# Editing a minibinder against a Fusobacterium antitoxin

The target is an Xre family antitoxin from a Fusobacterium toxin-antitoxin system, or possibly one domain of it: MPYEIKEIVRILKNKRDSLGLSLRDLSVKTGISPSTLQRYETMETNIPLDKFQIICNVLDLKADELLGDKKNSQNQVKTAARDKKVFDKYSKLDEAKRKIVEALIDSYFDENVEDEED

The starting design is a helical minibinder of 79 residues: SRERDRERLRRELEEKADKYLDKMDEIDLRLGRDNPEIDELYERGWEYYRKAVQASGDERIRYLRKTIRTYEEMEELAQ

The site is a largely helical stretch of the target from R24 to T45. Its middle, from S27 to T36, is uncharged and includes the nonpolar V28 and P34 and a loop formed by G31, I32 and S33. The positively charged R24 and R39 lie on either side, and E44 follows in another loop.

The binder's first helix presents L21, D22 and D25 to target R24, and D28, L29 and R33 to the region running from target S35 to E44. Its second helix places Y42, E43, W46 and R50 along the middle of the site.

All structures and effects described here are computed, not measured. Each design is made from the best one so far, called the template, and is compared with it.

## D28N and Y42L

The model suggests that D28N with Y42L leaves affinity for the target much lower than before. In the template, binder D28 forms a salt bridge with target R39 and a hydrogen bond with S35. Binder Y42, on the second helix, lies against target S33 and S35 and hydrogen-bonds to the S35 backbone.

Asparagine keeps the size of aspartate but lacks its charge, while leucine has neither the ring nor the hydroxyl of tyrosine. Either loss could matter, but the design cannot be placed reliably on the target, so its new contacts are unknown. Both edits are dropped.

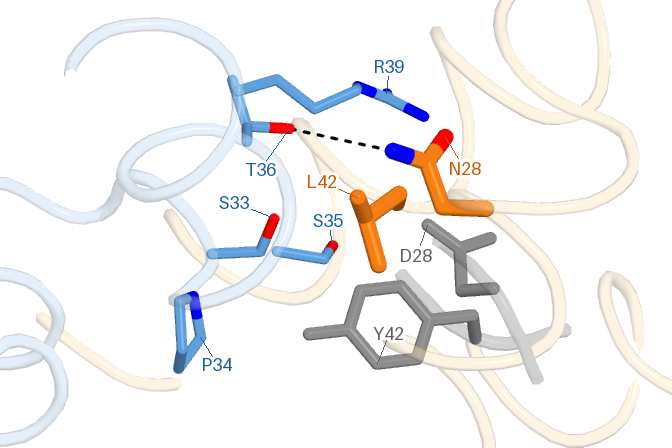
D28N and Y42L near target S33, P34, S35, T36 and R39, with old side chains in gray, new ones in orange and target residues in blue. In every panel, a dashed line is a polar contact in that particular model; the text goes by what most predictions agree on, which may be fewer bonds.

## L21T and D28W

With L21T and D28W, the binder is predicted to bind far more weakly than the template, and its position on the target becomes uncertain. Binder L21 normally rests against target R24, and threonine offers less nonpolar surface for that contact. Tryptophan at position 28 puts a bulky, neutral ring where a small acid meets target S35 and R39. Removing that acid is common to this design and the previous one, which suggests that it matters, although a second edit clouds both results.

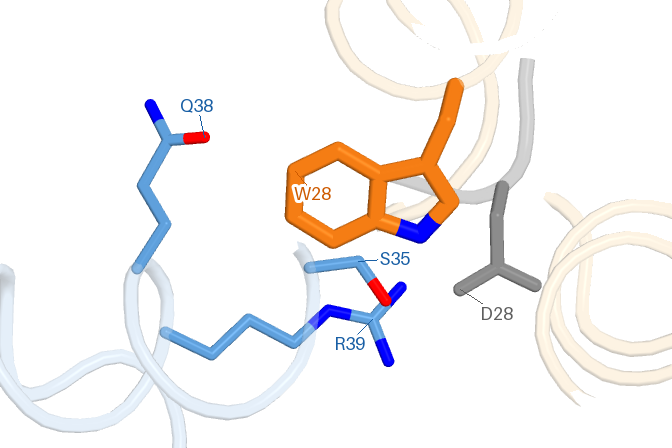
D28W beside target S35, Q38 and R39.

## R33Y and E43L

The pair R33Y and E43L weakens predicted affinity for the target. Binder R33 sits near the like charge of target R39, but it also makes a salt bridge with E44 and a hydrogen bond to that residue's backbone. Binder E43 hydrogen-bonds to target S33. Tyrosine cannot form the salt bridge, and a leucine side chain cannot form a hydrogen bond. These are plausible costs, though no dependable bound arrangement emerges to confirm them. The template stays.

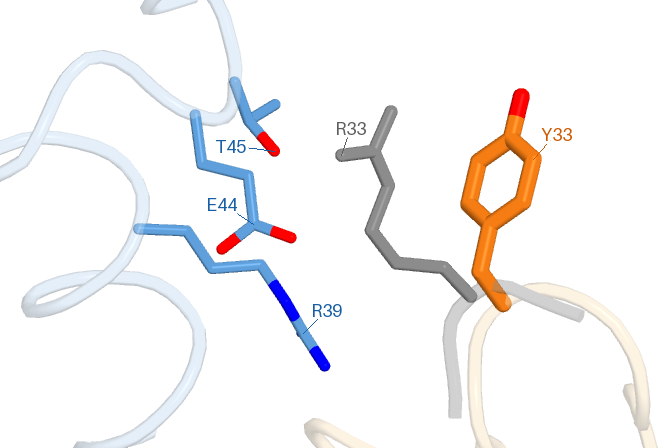
R33Y near target R39, E44 and T45, with the variant laid onto the earlier design's pose.

## D18Q and Y42I

For D18Q with Y42I, modelled binding remains about level with the template. Position 18, on the binder's first helix, only grazes target R24 as either aspartate or glutamine. I42 gives up the tyrosine's contacts with target S35 and just brushes S33.

The rest of the interface adjusts. Binder W46, Y49 and R50 gain contacts with target G31, V28 and K29, respectively. Meanwhile, binder L21 and D25 lose their contacts with R24, and D28 loses its backbone hydrogen bond with R39. The gains may offset the losses, so the tyrosine appears replaceable in at least this setting. Neither edit is kept.

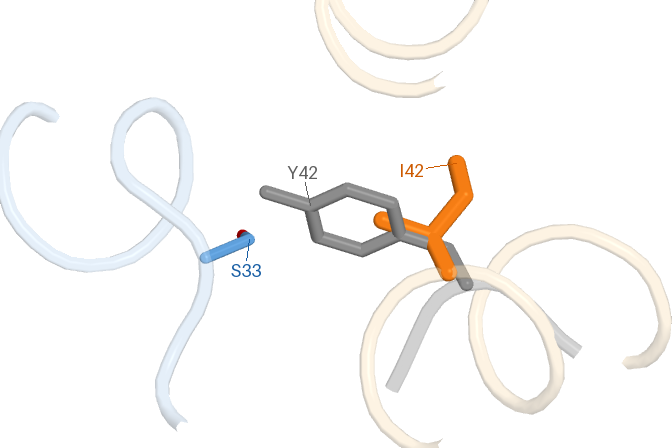
Y42I beside target S33, with the old binder laid onto the new pose.

## L29I and R33K

The computed verdict on L29I with R33K is that binding worsens. Binder L29 spans target S35, Q38 and R39, whereas isoleucine, which branches closer to the backbone, reaches only S35. K33 still touches target E44 but loses the arginine's salt bridge, backbone hydrogen bond and contact with R39.

Both edits look conservative, since one preserves nonpolar character and the other charge. The thinner set of contacts suggests that shape and reach matter too, though the cost cannot be divided between the two edits. Both are discarded.

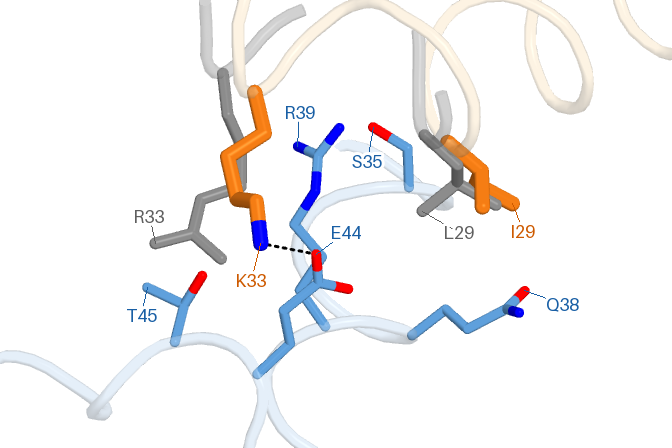
L29I and R33K with target S35, Q38, R39, E44 and T45.

## Y42R

The predicted effect of Y42R is that binding gets much weaker. The tyrosine that lies over target S33 and S35 becomes a long, positively charged residue, and the model no longer settles on a bound position. Since isoleucine is tolerated here alongside D18Q, losing the ring is probably not the whole explanation. Bringing a positive charge close to target R39 may be the greater problem. Y42 stays.

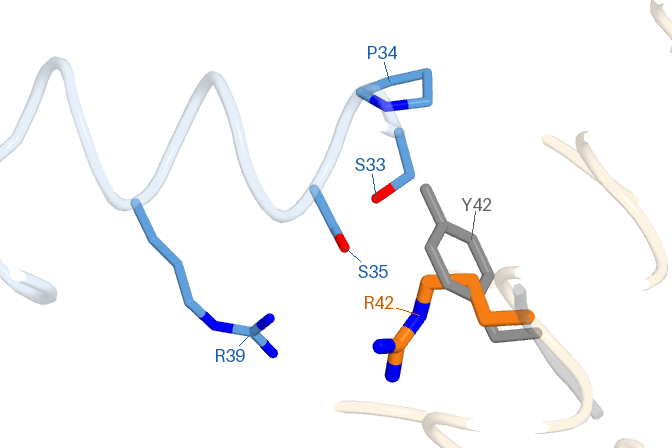
Y42R near target S33, P34, S35 and R39, with the variant laid onto the earlier design's pose.

## E15A

The model suggests that E15A leaves affinity roughly where it was. This position on the binder's first helix makes no lasting contact with the target as either glutamate or alanine. Elsewhere, binder R33 stops resting against target R39, with no evident cost. The edit is not carried forward.

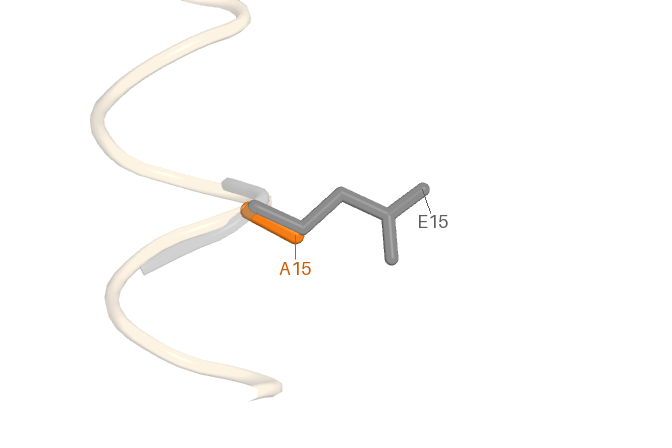
E15A, with no target residue close enough to be drawn.

## E76A

The E76A design is expected to bind about as strongly as the template. Position 76 lies on the binder's third helix, and neither side chain engages the target. As with E15A, trimming an acid outside the interface seems to make little difference, and the template is unchanged.

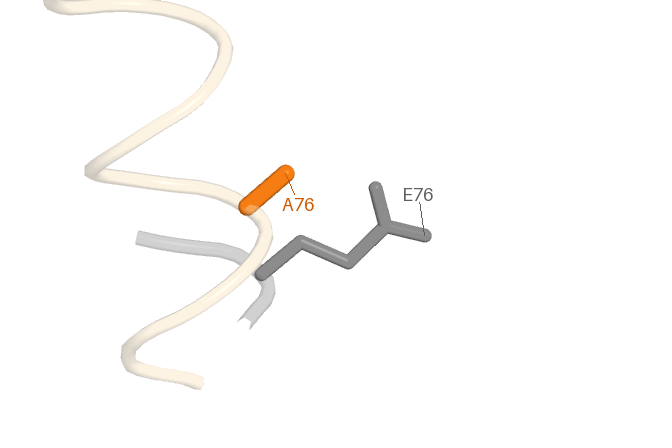
E76A, which has no target residue near enough to show.

## R50Y

R50Y greatly improves predicted affinity for the target. On the binder's second helix, both the old arginine and the new tyrosine lie against target V28 and G31. A valine and a glycine offer no charged partner to arginine, but they can suit a flat aromatic ring, which is also easier to withdraw from water.

One helical turn away, binder W46 gains a hydrogen bond to the target's G31 backbone and a contact with I32. The benefit may therefore include a closer fit of the helix against this loop. The design becomes the template.

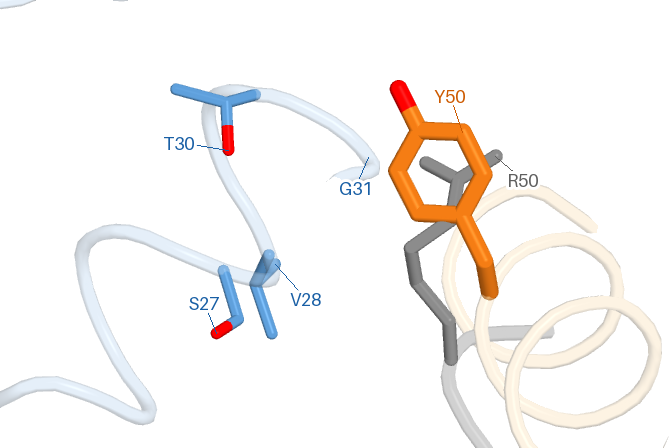
R50Y beside target S27, V28, T30 and G31.

## K19A and W46F

With K19A and W46F, modelled binding improves relative to the new template. Binder position 19 has no persistent target contact before or after. F46 retains the tryptophan's contacts with target S27 and the stretch from G31 to P34, while giving up V28 and the hydrogen bond to G31.

Elsewhere, target R24 gains a backbone hydrogen bond with binder D18 and a hydrogen bond with binder Y49. The smaller ring may let the helices settle differently, but a contribution from K19A cannot be excluded. Both edits enter the template.

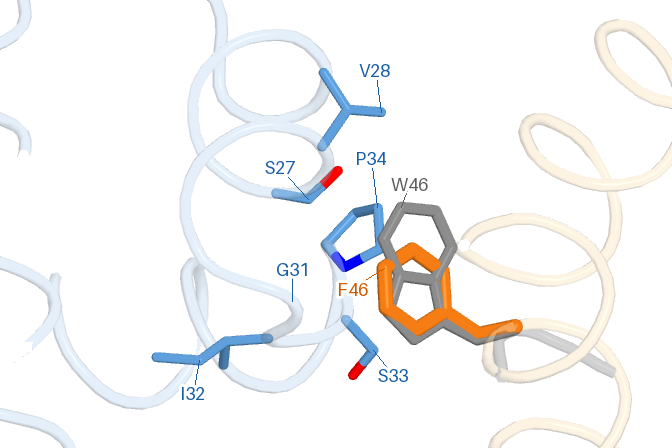
W46F among target S27, V28, G31, I32, S33 and P34.

## G32D and F46Q

For G32D with F46Q, the computed verdict is much poorer binding, with no trustworthy placement on the target. Binder G32, at the end of the first helix, is only in passing contact with target R39. Aspartate might seem a good partner for that arginine, but glycines at helix ends often adopt backbone angles that other residues resist. Glutamine at position 46 also replaces the ring covering target G31 to P34 with a flexible, polar group. Either could account for the result, and neither is retained.

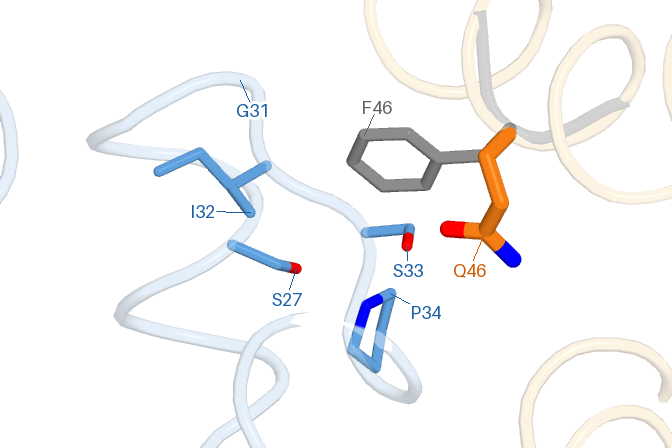
F46Q near target S27, G31, I32, S33 and P34, with the variant laid onto the earlier design's pose.

## E43Q and F46Y

The predicted effect of E43Q with F46Y is far weaker binding. Binder Q43 keeps the glutamate's hydrogen bonds to target S33 and T36. Binder Y46 still covers target G31 to P34 and now hydrogen-bonds to S27, including its backbone.

These contacts do not explain the decline. Burying a hydroxyl may cost more than its hydrogen bonds repay, or the charge at position 43 may matter. Extra hydrogen bonds evidently do not guarantee a better prediction, and the template stands.

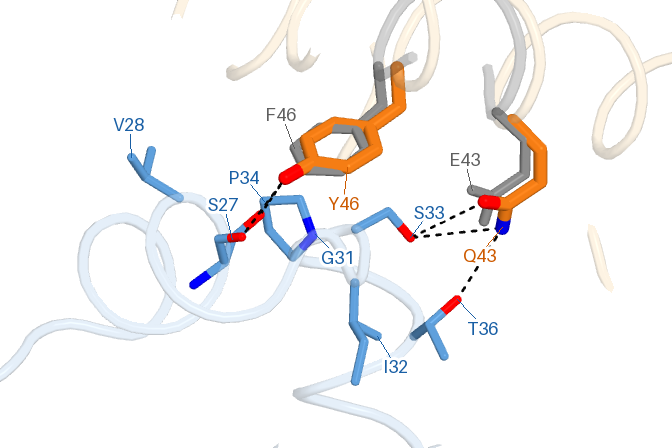
F46Y and E43Q with target S27, V28, G31, I32, S33, P34 and T36.

## L29D

The model suggests that L29D leaves affinity far lower than before. Where leucine fits against target S35, Q38 and R39, the shorter aspartate makes only slight contact with Q38 and forms no salt bridge with R39. Binder D28 also loses its close fit against S35, and D18 and Y49 lose their hydrogen bonds with target R24. Together with the reduced reach of isoleucine, this suggests that position 29 needs a nonpolar side chain of leucine's shape. L29 is kept.

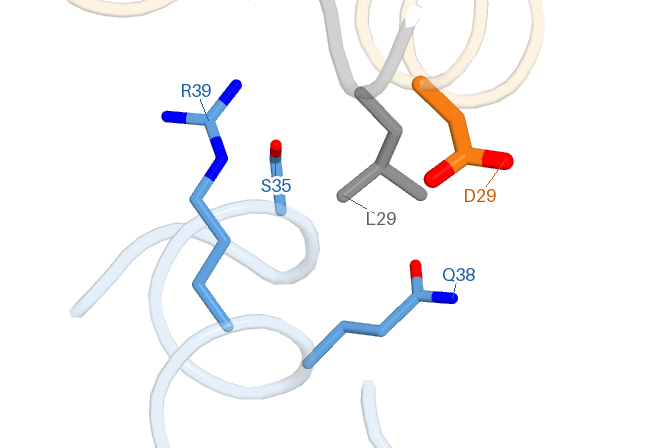
L29D beside target S35, Q38 and R39.

## L21V

The L21V design is predicted to bind more weakly than the template. Both side chains touch target R24, so no lost partner explains the result. Valine is shorter and may cover less of the arginine's hydrocarbon stem, and it is also less favorable than leucine in a helix. Threonine, tried here earlier with D28W, shares both drawbacks. The leucine remains.

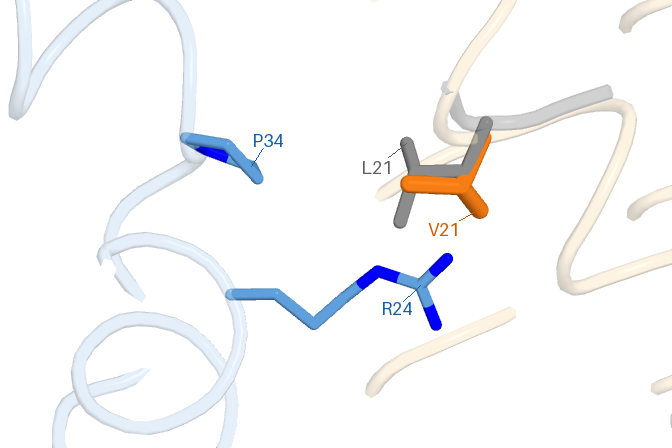
L21V next to target R24 and P34.

## Y49H

Y49H sharply weakens predicted affinity for the target. In the template, Y49 reaches from the binder's second helix to hydrogen-bond with target R24. Histidine can also form hydrogen bonds, but it is shorter and may not span the gap. Its smaller ring could also support the binder's own fold less well. The modelled complex is too uncertain to distinguish these ideas, and the edit is dropped.

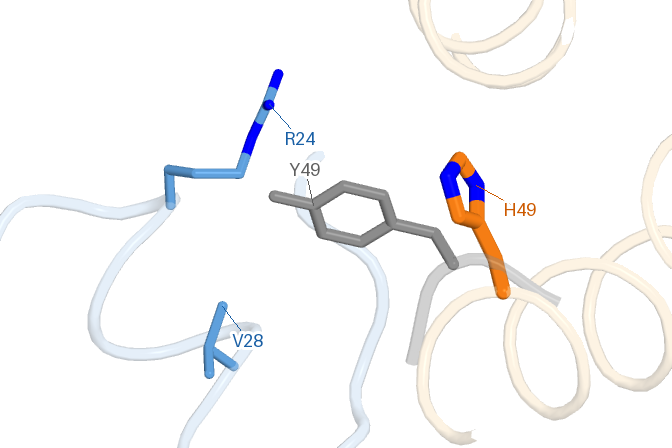
Y49H near target R24 and V28.

## D25T and E47Q

With D25T and E47Q, computed binding improves over the template. Binder D25 has by now lost its original salt bridge with target R24 and simply rests against P34. Threonine keeps that contact and adds S35, and its neutral, methyl-bearing side chain plausibly suits the proline better.

Binder E47 has no consistent partner, whereas Q47 hydrogen-bonds to the backbone of target G31. An amide can donate a hydrogen to a backbone carbonyl, which a charged carboxylate cannot. Binder R33 also regains contact with target R39. Either edit may contribute, and both are kept.

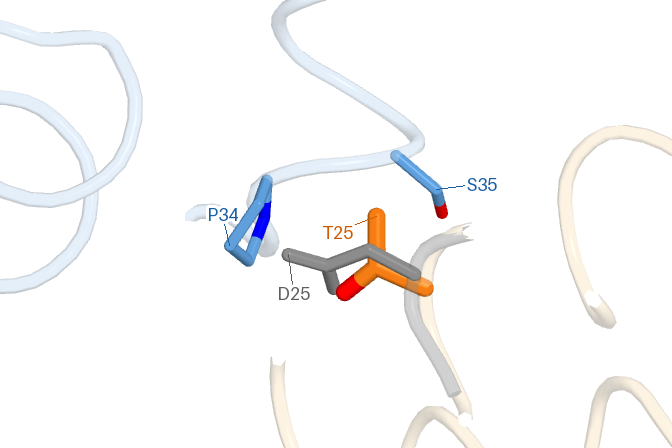
D25T beside target P34 and S35.

## The final design

The best design overall carries K19A, D25T, W46F, E47Q and R50Y: SRERDRERLRRELEEKADAYLDKMTEIDLRLGRDNPEIDELYERGFQYYYKAVQASGDERIRYLRKTIRTYEEMEELAQ

Its interface is modelled with confidence, and it is predicted to bind far more strongly than the starting design.

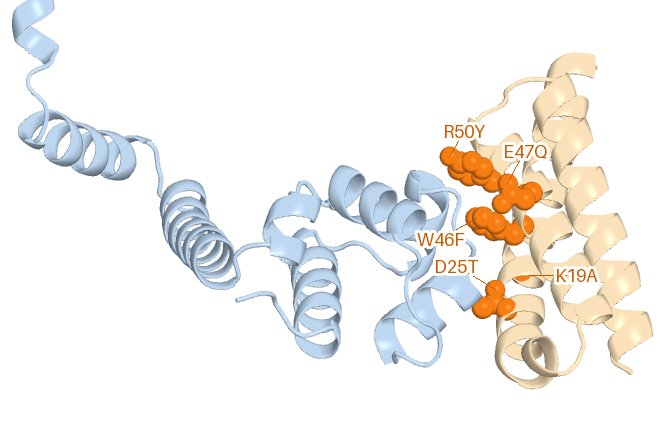
The whole final complex, with the target in pale blue, the binder in pale orange and side chains that differ from the start as orange spheres.

## What this target wants from a binder

Over the uncharged middle of the site, the predictions favor aromatic and neutral side chains. Binder Y50 against target V28 and G31 is the clearest gain, with V53 also touching V28. F46 covers target G31 to P34, T25 meets P34 and S35, and Q47 bonds to the G31 backbone, although each of these arrives with a second edit.

At the flanks, the predictions favor complementary charges supported by leucines. Target R24 is met by the binder's acidic D18 and D22, by L21 and by Y49. Target R39 is met by D28 and L29, and target E44 by R33. Binder Y42 and E43 supply hydrogen bonds around target S33, S35 and T36.

The edits to avoid on their own evidence are a positive charge at position 42, an acid at 29, a shorter side chain at 21 and histidine at 49. Paired edits also argue for caution in replacing D28, R33 or E43, or in putting glutamine or tyrosine at 46. Trimming E15 or E76, away from the interface, brings no predicted benefit.